# Side-chain swaps in a minibinder against a Eubacteriales ATP-binding protein

The target's only tryptophan sits in a largely helical site, among aliphatic, aromatic and charged side chains. That target is an ATP-binding protein from Eubacteriales, possibly a single domain of it, and the design was a 74-residue minibinder. All structures and shifts in binding were computed, and none was checked by experiment.

Target: MTLNKFSVTADLDYSPESIDSFINICEGLISCITNDSSAKYFLKTAVDELSVNSIQHGYLKKSGKIRVCIERREDKIYLEIADHGIGIDPSAVNINREAQTEEDLQPNGWAMAILNRISNGVSIRSNHPRGAIVSLSINLPFNH

Starting binder: MKKEKEKKIKEIKKRLDFLDWAKRRFKKLKDEVRKNPDKIDEEEYKIIIMVLKFTLARISKKYKKYTKKLKKVS

Structure prediction before any mutation:
Amino acid sequence: MTLNKFSVTADLDYSPESIDSFINICEGLISCITNDSSAKYFLKTAVDELSVNSIQHGYLKKSGKIRVCIERREDKIYLEIADHGIGIDPSAVNINREAQTEEDLQPNGWAMAILNRISNGVSIRSNHPRGAIVSLSINLPFNH
Amino acid sequence: MKKEKEKKIKEIKKRLDFLDWAKRRFKKLKDEVRKNPDKIDEEEYKIIIMVLKFTLARISKKYKKYTKKLKKVS
């Protein structure tokens, strides 16, 4: 019923309509690769959070594409979103903060810090020629 | 109306439209998660709801910020 090896990569225009359509399809795609309800809601939340962040970088700054990848390999699911926006500001991203919950949290980094803690970790790196690539993975069964 | 002022108003309105769209998406997902509490482990439920609450609060704060900017420019 579910696929142990699966990959979808989509190139989306910077628009809420394009991303909205893709995310509305994502529920079916995620259901193809897992029956774990907690994993499904986590992945929907992560796709939404990462996608909205990418639109903020690209949608208001003109044309460009956002690449979304959802992949399952055995008992791991990977999510990656790449944009062509401004790139990474290292001072604004502290996703490796530990245990010091409310004092370390910045409004722009709070959701990312949580995603980092309950996944296998959030990776943020530069895209070429510009932009950011944000990725994470989770194990199945999802029990964090 | 000055072209520079008109351009600034358009940019602020685009930002507000985007924030409204984002708010609707996260609220819909939060409502879906809340409708199905028995389908999710209790700890994961709490964590997912917390992420959604913080994201919605961030969107609301930005919406207020840009609404104030629109009033100033107008």

Swapped residues always belong to the binder, and the partners they touch to the target.

## Trial 1: F18L

Phe18, in the binder's first helix, had no assignable contacts, because the starting design could not be placed reliably. With leucine there, the modelled interface improved greatly, giving the first lead. Leu18 lay against target Pro16 and Tyr59, with a backbone hydrogen bond to Gln56. The smaller, branched side chain may have settled more easily between them.

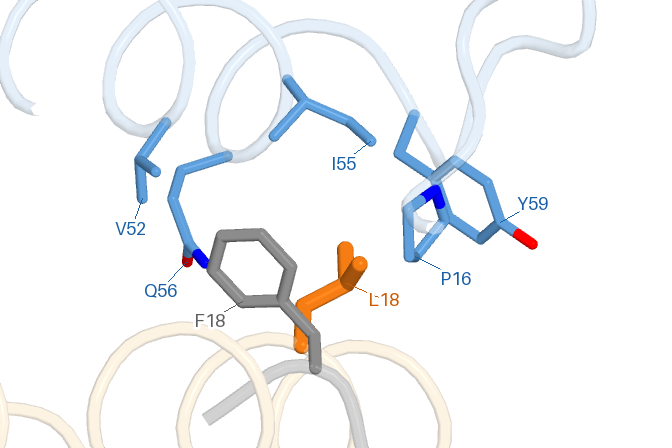
F18L near target Pro16, Gln56 and Tyr59, with the old side chain gray, the new one orange and target residues blue. The close-ups each come from a single predicted structure, whose polar contacts are dashed; only those that persist from model to model count as bonds in the text.

## Trial 2: E43I + I47N

In the second helix, Glu43 grazed target His144, and Ile47 rested on Ile118 and His144. The variant was more likely to bind, by the model, and became the current lead. Asn47 touched Ile114 and Ile118, Ile43 had no consistent partner, and binder Phe54 gained target Ala111. The helix may have reseated slightly, but neither swap could be credited alone.

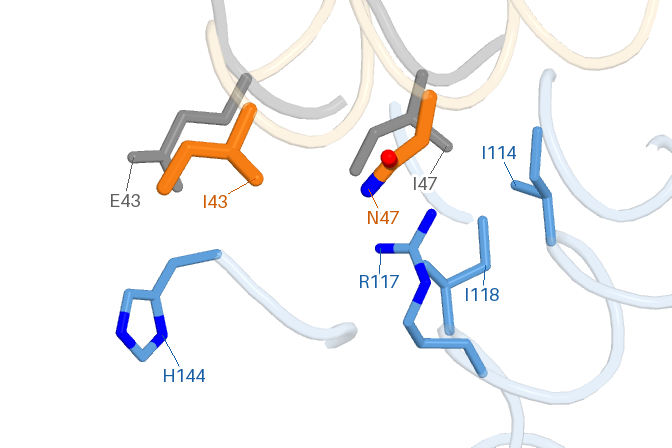
E43I + I47N with target Ile114, Arg117, Ile118 and His144.

## Trial 3: L19F + R25F + E44Y

Leu19 skimmed target Gln56, Arg25 formed salt bridges with Asp20 and Asp48 while touching Ile23, and Glu44 lay on Phe142 and Asn143. The modelled interface deteriorated sharply, and the swaps were dropped. No reliable pose remained; the added aromatic rings may have been too bulky.

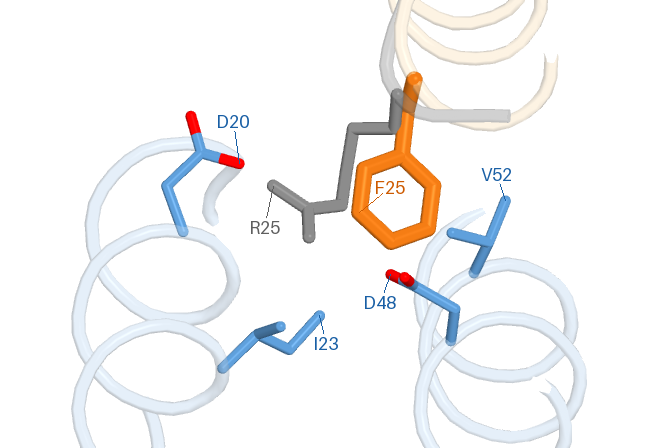
R25F, overlaid on the earlier pose, near target Asp20, Ile23 and Asp48.

## Trial 4: L18F

Leu18 now touched target Pro16, Ile55, Gln56 and Tyr59. Restoring phenylalanine made the design much less likely to bind, by the model, so leucine stayed. The ring reached Val52 but left Pro16, and distant contacts with Tyr41, Ala111 and Asn143 disappeared. In this background, its bulk may have shifted the whole binder.

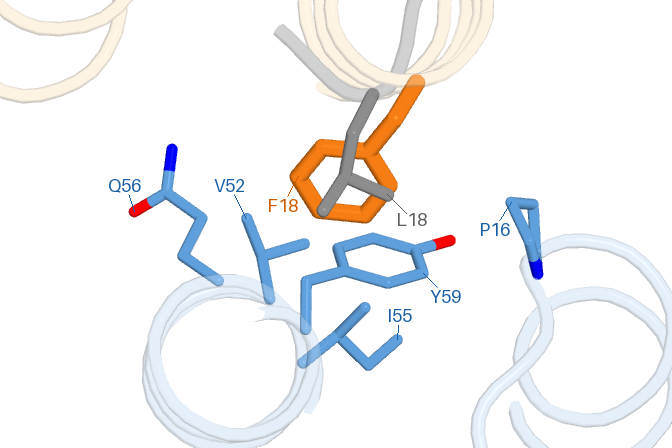
L18F among target Pro16, Val52, Ile55, Gln56 and Tyr59.

## Trial 5: L19K + I40F + E44L

Leu19 was at the fringe of target Gln56, Ile40 in the binder's loop leaned on Ser38 and Tyr41, and Glu44 met Phe142 and Asn143. By the model, binding became far less likely, and the current lead stood. The variant had no dependable placement. Crowding at the loop was one possible cause.

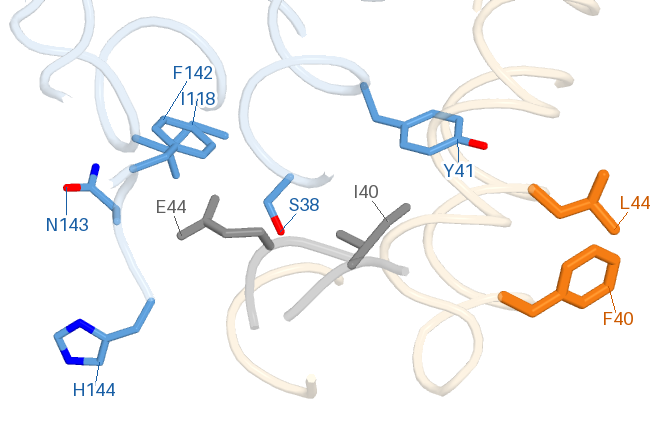
I40F + E44L, superposed on the earlier pose, near target Ser38, Tyr41 and Phe142.

## Trial 6: K61A

Lys61, on the second helix, touched target Pro107. The modelled interface was essentially unchanged, and the swap was not kept. Ala61 had no regular partner, suggesting that the lysine's contact had contributed little.

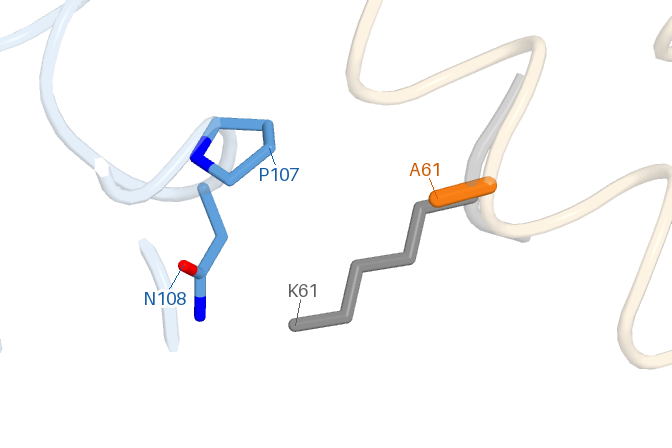
K61A beside target Pro107 and Asn108.

## Trial 7: K14R + L29Q + V51I

Lys14 touched target Leu60, close to the like charge of target Lys62. Leu29 lay on Lys44 and Thr45, and Val51 on Thr45, Ile114 and Leu115. The modelled interface improved, and all three swaps were carried forward. Arg14 hydrogen-bonded to the backbone of target Tyr59 and Lys61, Gln29 hydrogen-bonded to Thr45, and Ile51 kept valine's partners. Better polar pairing and fuller hydrophobic packing could each have helped.

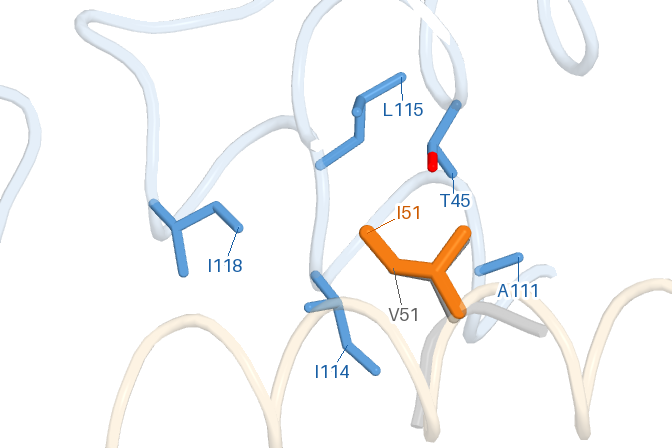
V51I against target Thr45, Ile114 and Leu115.

## Trial 8: R15G + K62G

Arg15 rested on target Tyr59, while binder Lys62 only brushed Gln56. This variant was less likely to bind, by the model, and was set aside. Neither glycine held a contact, and binder Arg58 lost its hydrogen bond to Asn53. Glycine tends to destabilize helices, so both may have loosened.

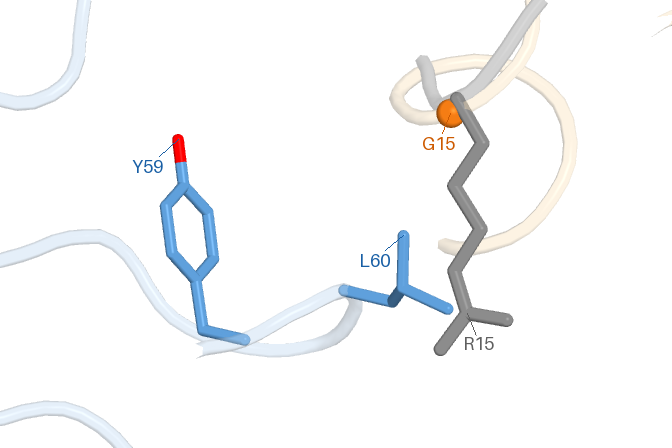
R15G near target Tyr59 and Leu60.

## Trial 9: R14Q + A22E + Y66D

Arg14 bonded to the target backbone at Tyr59 and Lys61, Ala22 skimmed Val52 and Gln56, and Tyr66 grazed Tyr59. The modelled interface held level, so the current lead remained. Gln14 touched Leu60, Glu22 hydrogen-bonded to Gln56, and Asp66 had no steady partner. Binder Arg58 lost Glu49 and Asn53; gains and losses perhaps cancelled.

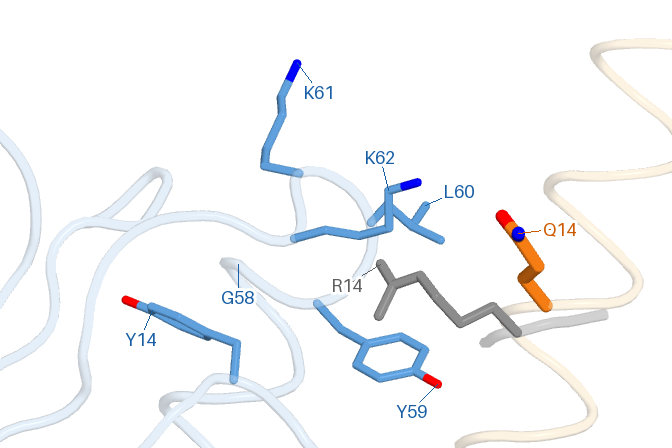
R14Q near target Tyr59, Leu60, Lys61 and Lys62.

## Trial 10: V33F + L52T

Val33 sat against target Tyr41, and Leu52 against Thr45. A large deterioration of the modelled interface followed, and both swaps were discarded. Phe33 still touched Tyr41, but Thr52 scarcely reached Thr45, and the binder's loop lost hydrogen bonds to Tyr41 and Ser37. The ring may have displaced the loop, or threonine may have left a gap.

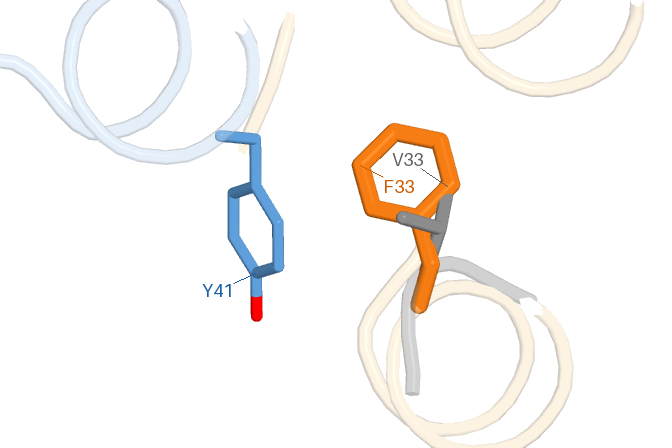
V33F beside target Tyr41.

## Trial 11: Q29I + M50A + L52I

Gln29 hydrogen-bonded to target Thr45, Leu52 pressed on the same residue, and Met50 grazed Ile114. The design became far less likely to bind, by the model, and was not kept. No credible pose emerged. Beta-branched side chains may fit poorly around Thr45, though neither isoleucine was tested alone.

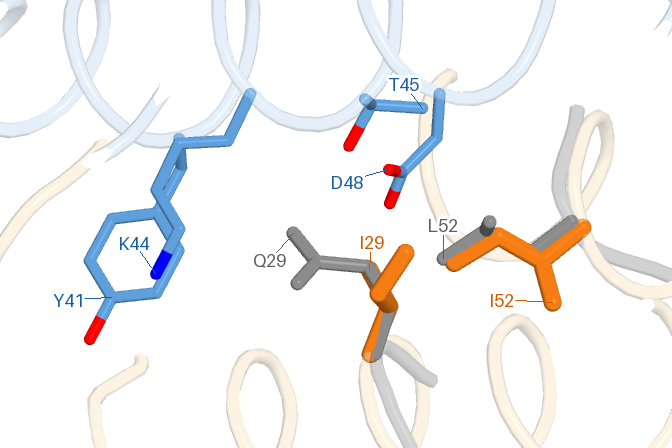
Q29I + L52I, laid over the earlier pose, near target Lys44 and Thr45.

## Trial 12: I48L

Ile48, in the second helix, nestled against target Tyr41, Phe42 and Thr45. By the model, binding was about as likely as before, and isoleucine stayed. Leu48 kept the same partners, so this aromatic patch apparently accepted either shape.

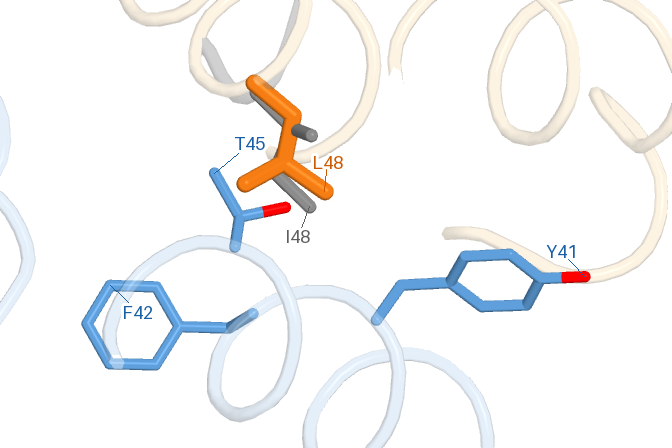
I48L against target Tyr41, Phe42 and Thr45.

## Trial 13: R15Y + I51K + R58V

Arg15 touched target Tyr59, and Ile51 lay on Thr45, Ile114 and Leu115. Arg58 made a salt bridge with Glu49 and a hydrogen bond to Asn53. The modelled interface deteriorated severely, leaving the current lead in place. The variant could not be positioned with confidence. Lys51 was the likeliest cause, since burying a charge among hydrophobic side chains is costly.

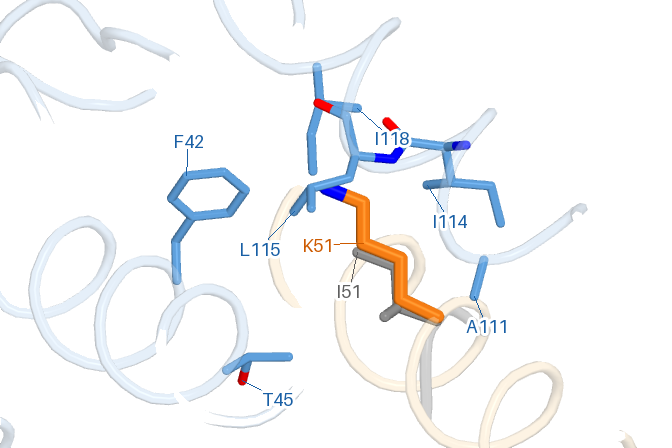
I51K, overlaid on the earlier pose, facing target Thr45, Ile114 and Leu115.

## Trial 14: R25I + E44I + T55S

Arg25 formed salt bridges with target Asp20, Glu27 and Asp48 and a hydrogen bond to Asn24. Glu44 lay along Phe142, Asn143 and His144, hydrogen-bonding to the last, and Thr55 bonded to Glu49. The model rated this variant more likely to bind, and it became the current lead. Ile25 sat on Ile23, Asp48 and Val52, Ile44 met Ser38 and Phe142, and Ser55 kept the Glu49 bond. Compact nonpolar packing may have outweighed polar pairings that compete with water.

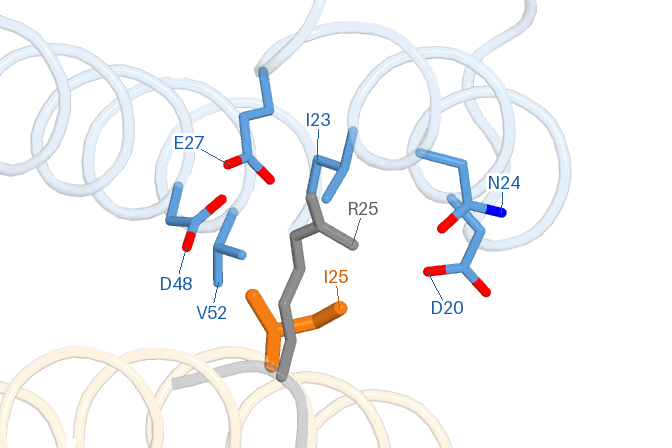
R25I among target Asp20, Ile23, Asp48 and Val52.

## Trial 15: R15K + E32R + K61Y

Arg15 now leaned on target Leu60, while Glu32 and binder Lys61 only skirted Tyr41 and Glu103, respectively. The modelled interface neither improved nor deteriorated appreciably, and nothing was carried forward. Arg32 touched Tyr41 and formed a salt bridge with Glu27, while Lys15 and Tyr61 made glancing contacts. The new ion pair was perhaps too exposed to matter.

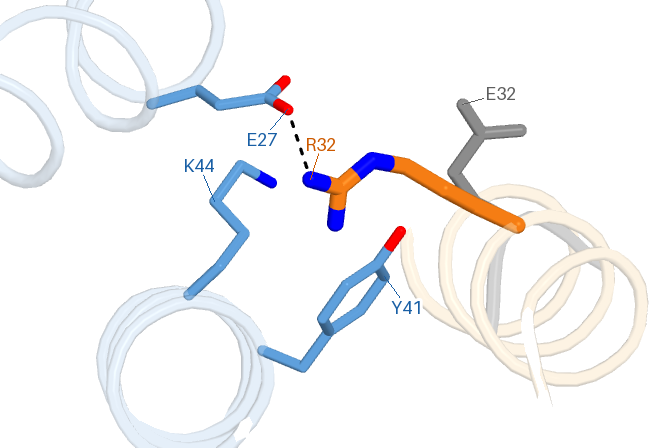
E32R near target Glu27, Tyr41 and Lys44.

## Trial 16: R15V + L18F + R58A

Arg15 touched target Leu60, Leu18 met Pro16, Ile55, Gln56 and Tyr59, and Arg58 paired with Glu49 and Asn53. Binding was roughly as likely, by the model, so the current lead stayed. Val15 grazed Leu60, Ala58 touched Pro107, and Phe18 again traded Pro16 for Val52. The contacts did not explain why the ring was now tolerated; its cost apparently depended on the other residues.

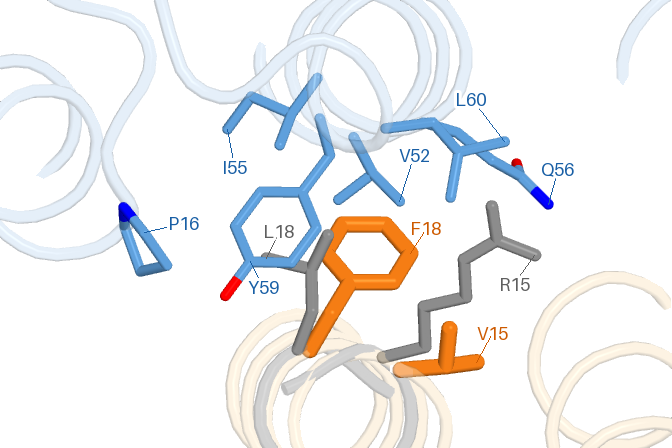
R15V + L18F near target Pro16, Val52, Tyr59 and Leu60.

## Trial 17: K61G

Binder Lys61 lay just within reach of target Glu103. Glycine left the modelled interface much the same and was not adopted. It made no lasting contact, again suggesting a peripheral position.

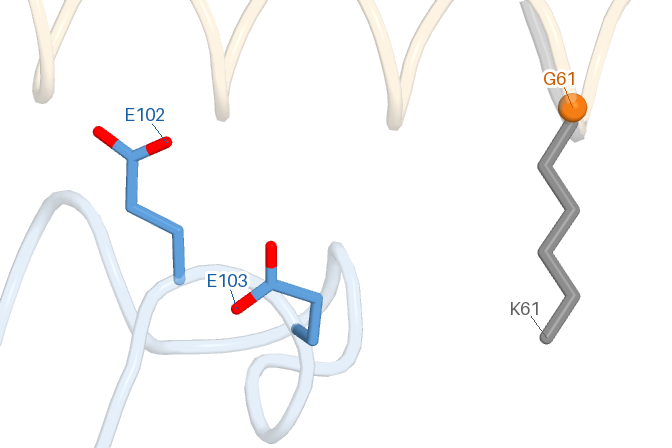
K61G near target Glu102 and Glu103.

## Trial 18: R14M + I25V + F54K

Arg14 no longer had a steady partner. Ile25 touched target Ile23, Asp48 and Val52, and Phe54 lay on Trp110, Ala111 and Ile114. The model showed no real change in the likelihood of binding, and the swaps were not retained. Met14 found Tyr59, Val25 lost Ile23, and Lys54 lay along Leu105 and Trp110. Lysine's aliphatic stem may have partly replaced the ring.

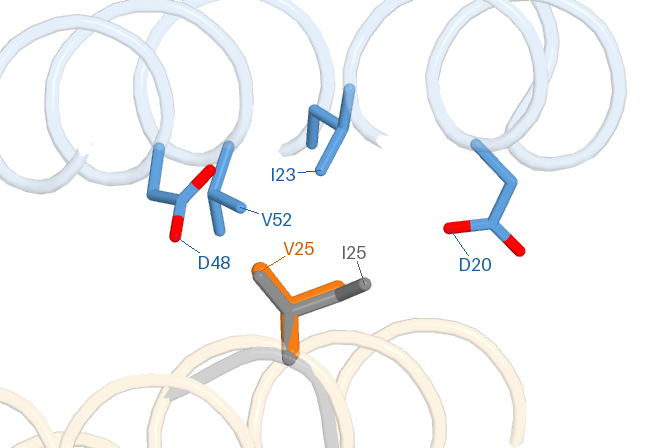
I25V near target Ile23, Asp48 and Val52.

## What this target wants

The best design came from trial 14 and carried K14R + F18L + R25I + L29Q + E43I + E44I + I47N + V51I + T55S. By the model, it was far more likely to bind than the start, with a confidently placed interface.

Final binder: MKKEKEKKIKEIKRRLDLLDWAKRIFKKQKDEVRKNPDKIDEIIYKNIIMILKFSLARISKKYKKYTKKLKKVS

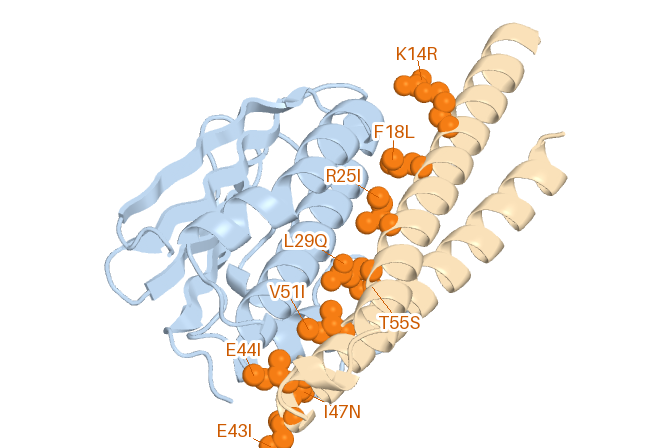
The final complex, with the target pale blue, the binder pale orange and side chains that differ from the start as orange spheres.

On the binder's first helix, the predictions favored leucine at 18 against target Pro16 and Tyr59, and a compact hydrophobe at 25 near Val52. Binder Trp21 and Phe26, never varied, also covered Val52, while Gln29 hydrogen-bonded to Thr45.

In the loop and second helix, the favored design had aliphatic residues at 40, 44, 48, 51 and 52, facing target Tyr41, Phe42, Thr45, Ile114, Leu115 and Phe142. Binder Asn47 hydrogen-bonded to target Arg117, and Ser55 to Glu49. Binder Phe54 lay on Trp110 and Arg58 paired with Glu49, but both were replaceable in combination with other swaps, and position 61 mattered little.

The predictions argued against a charge at 51, added aromatic bulk at 25, 33, 40 or 44, beta-branching at 52, and glycines at 15 and 62, although each warning came from combined swaps. Only leucine at 18 was shown to help by itself, and even that predicted advantage seemed to depend on context.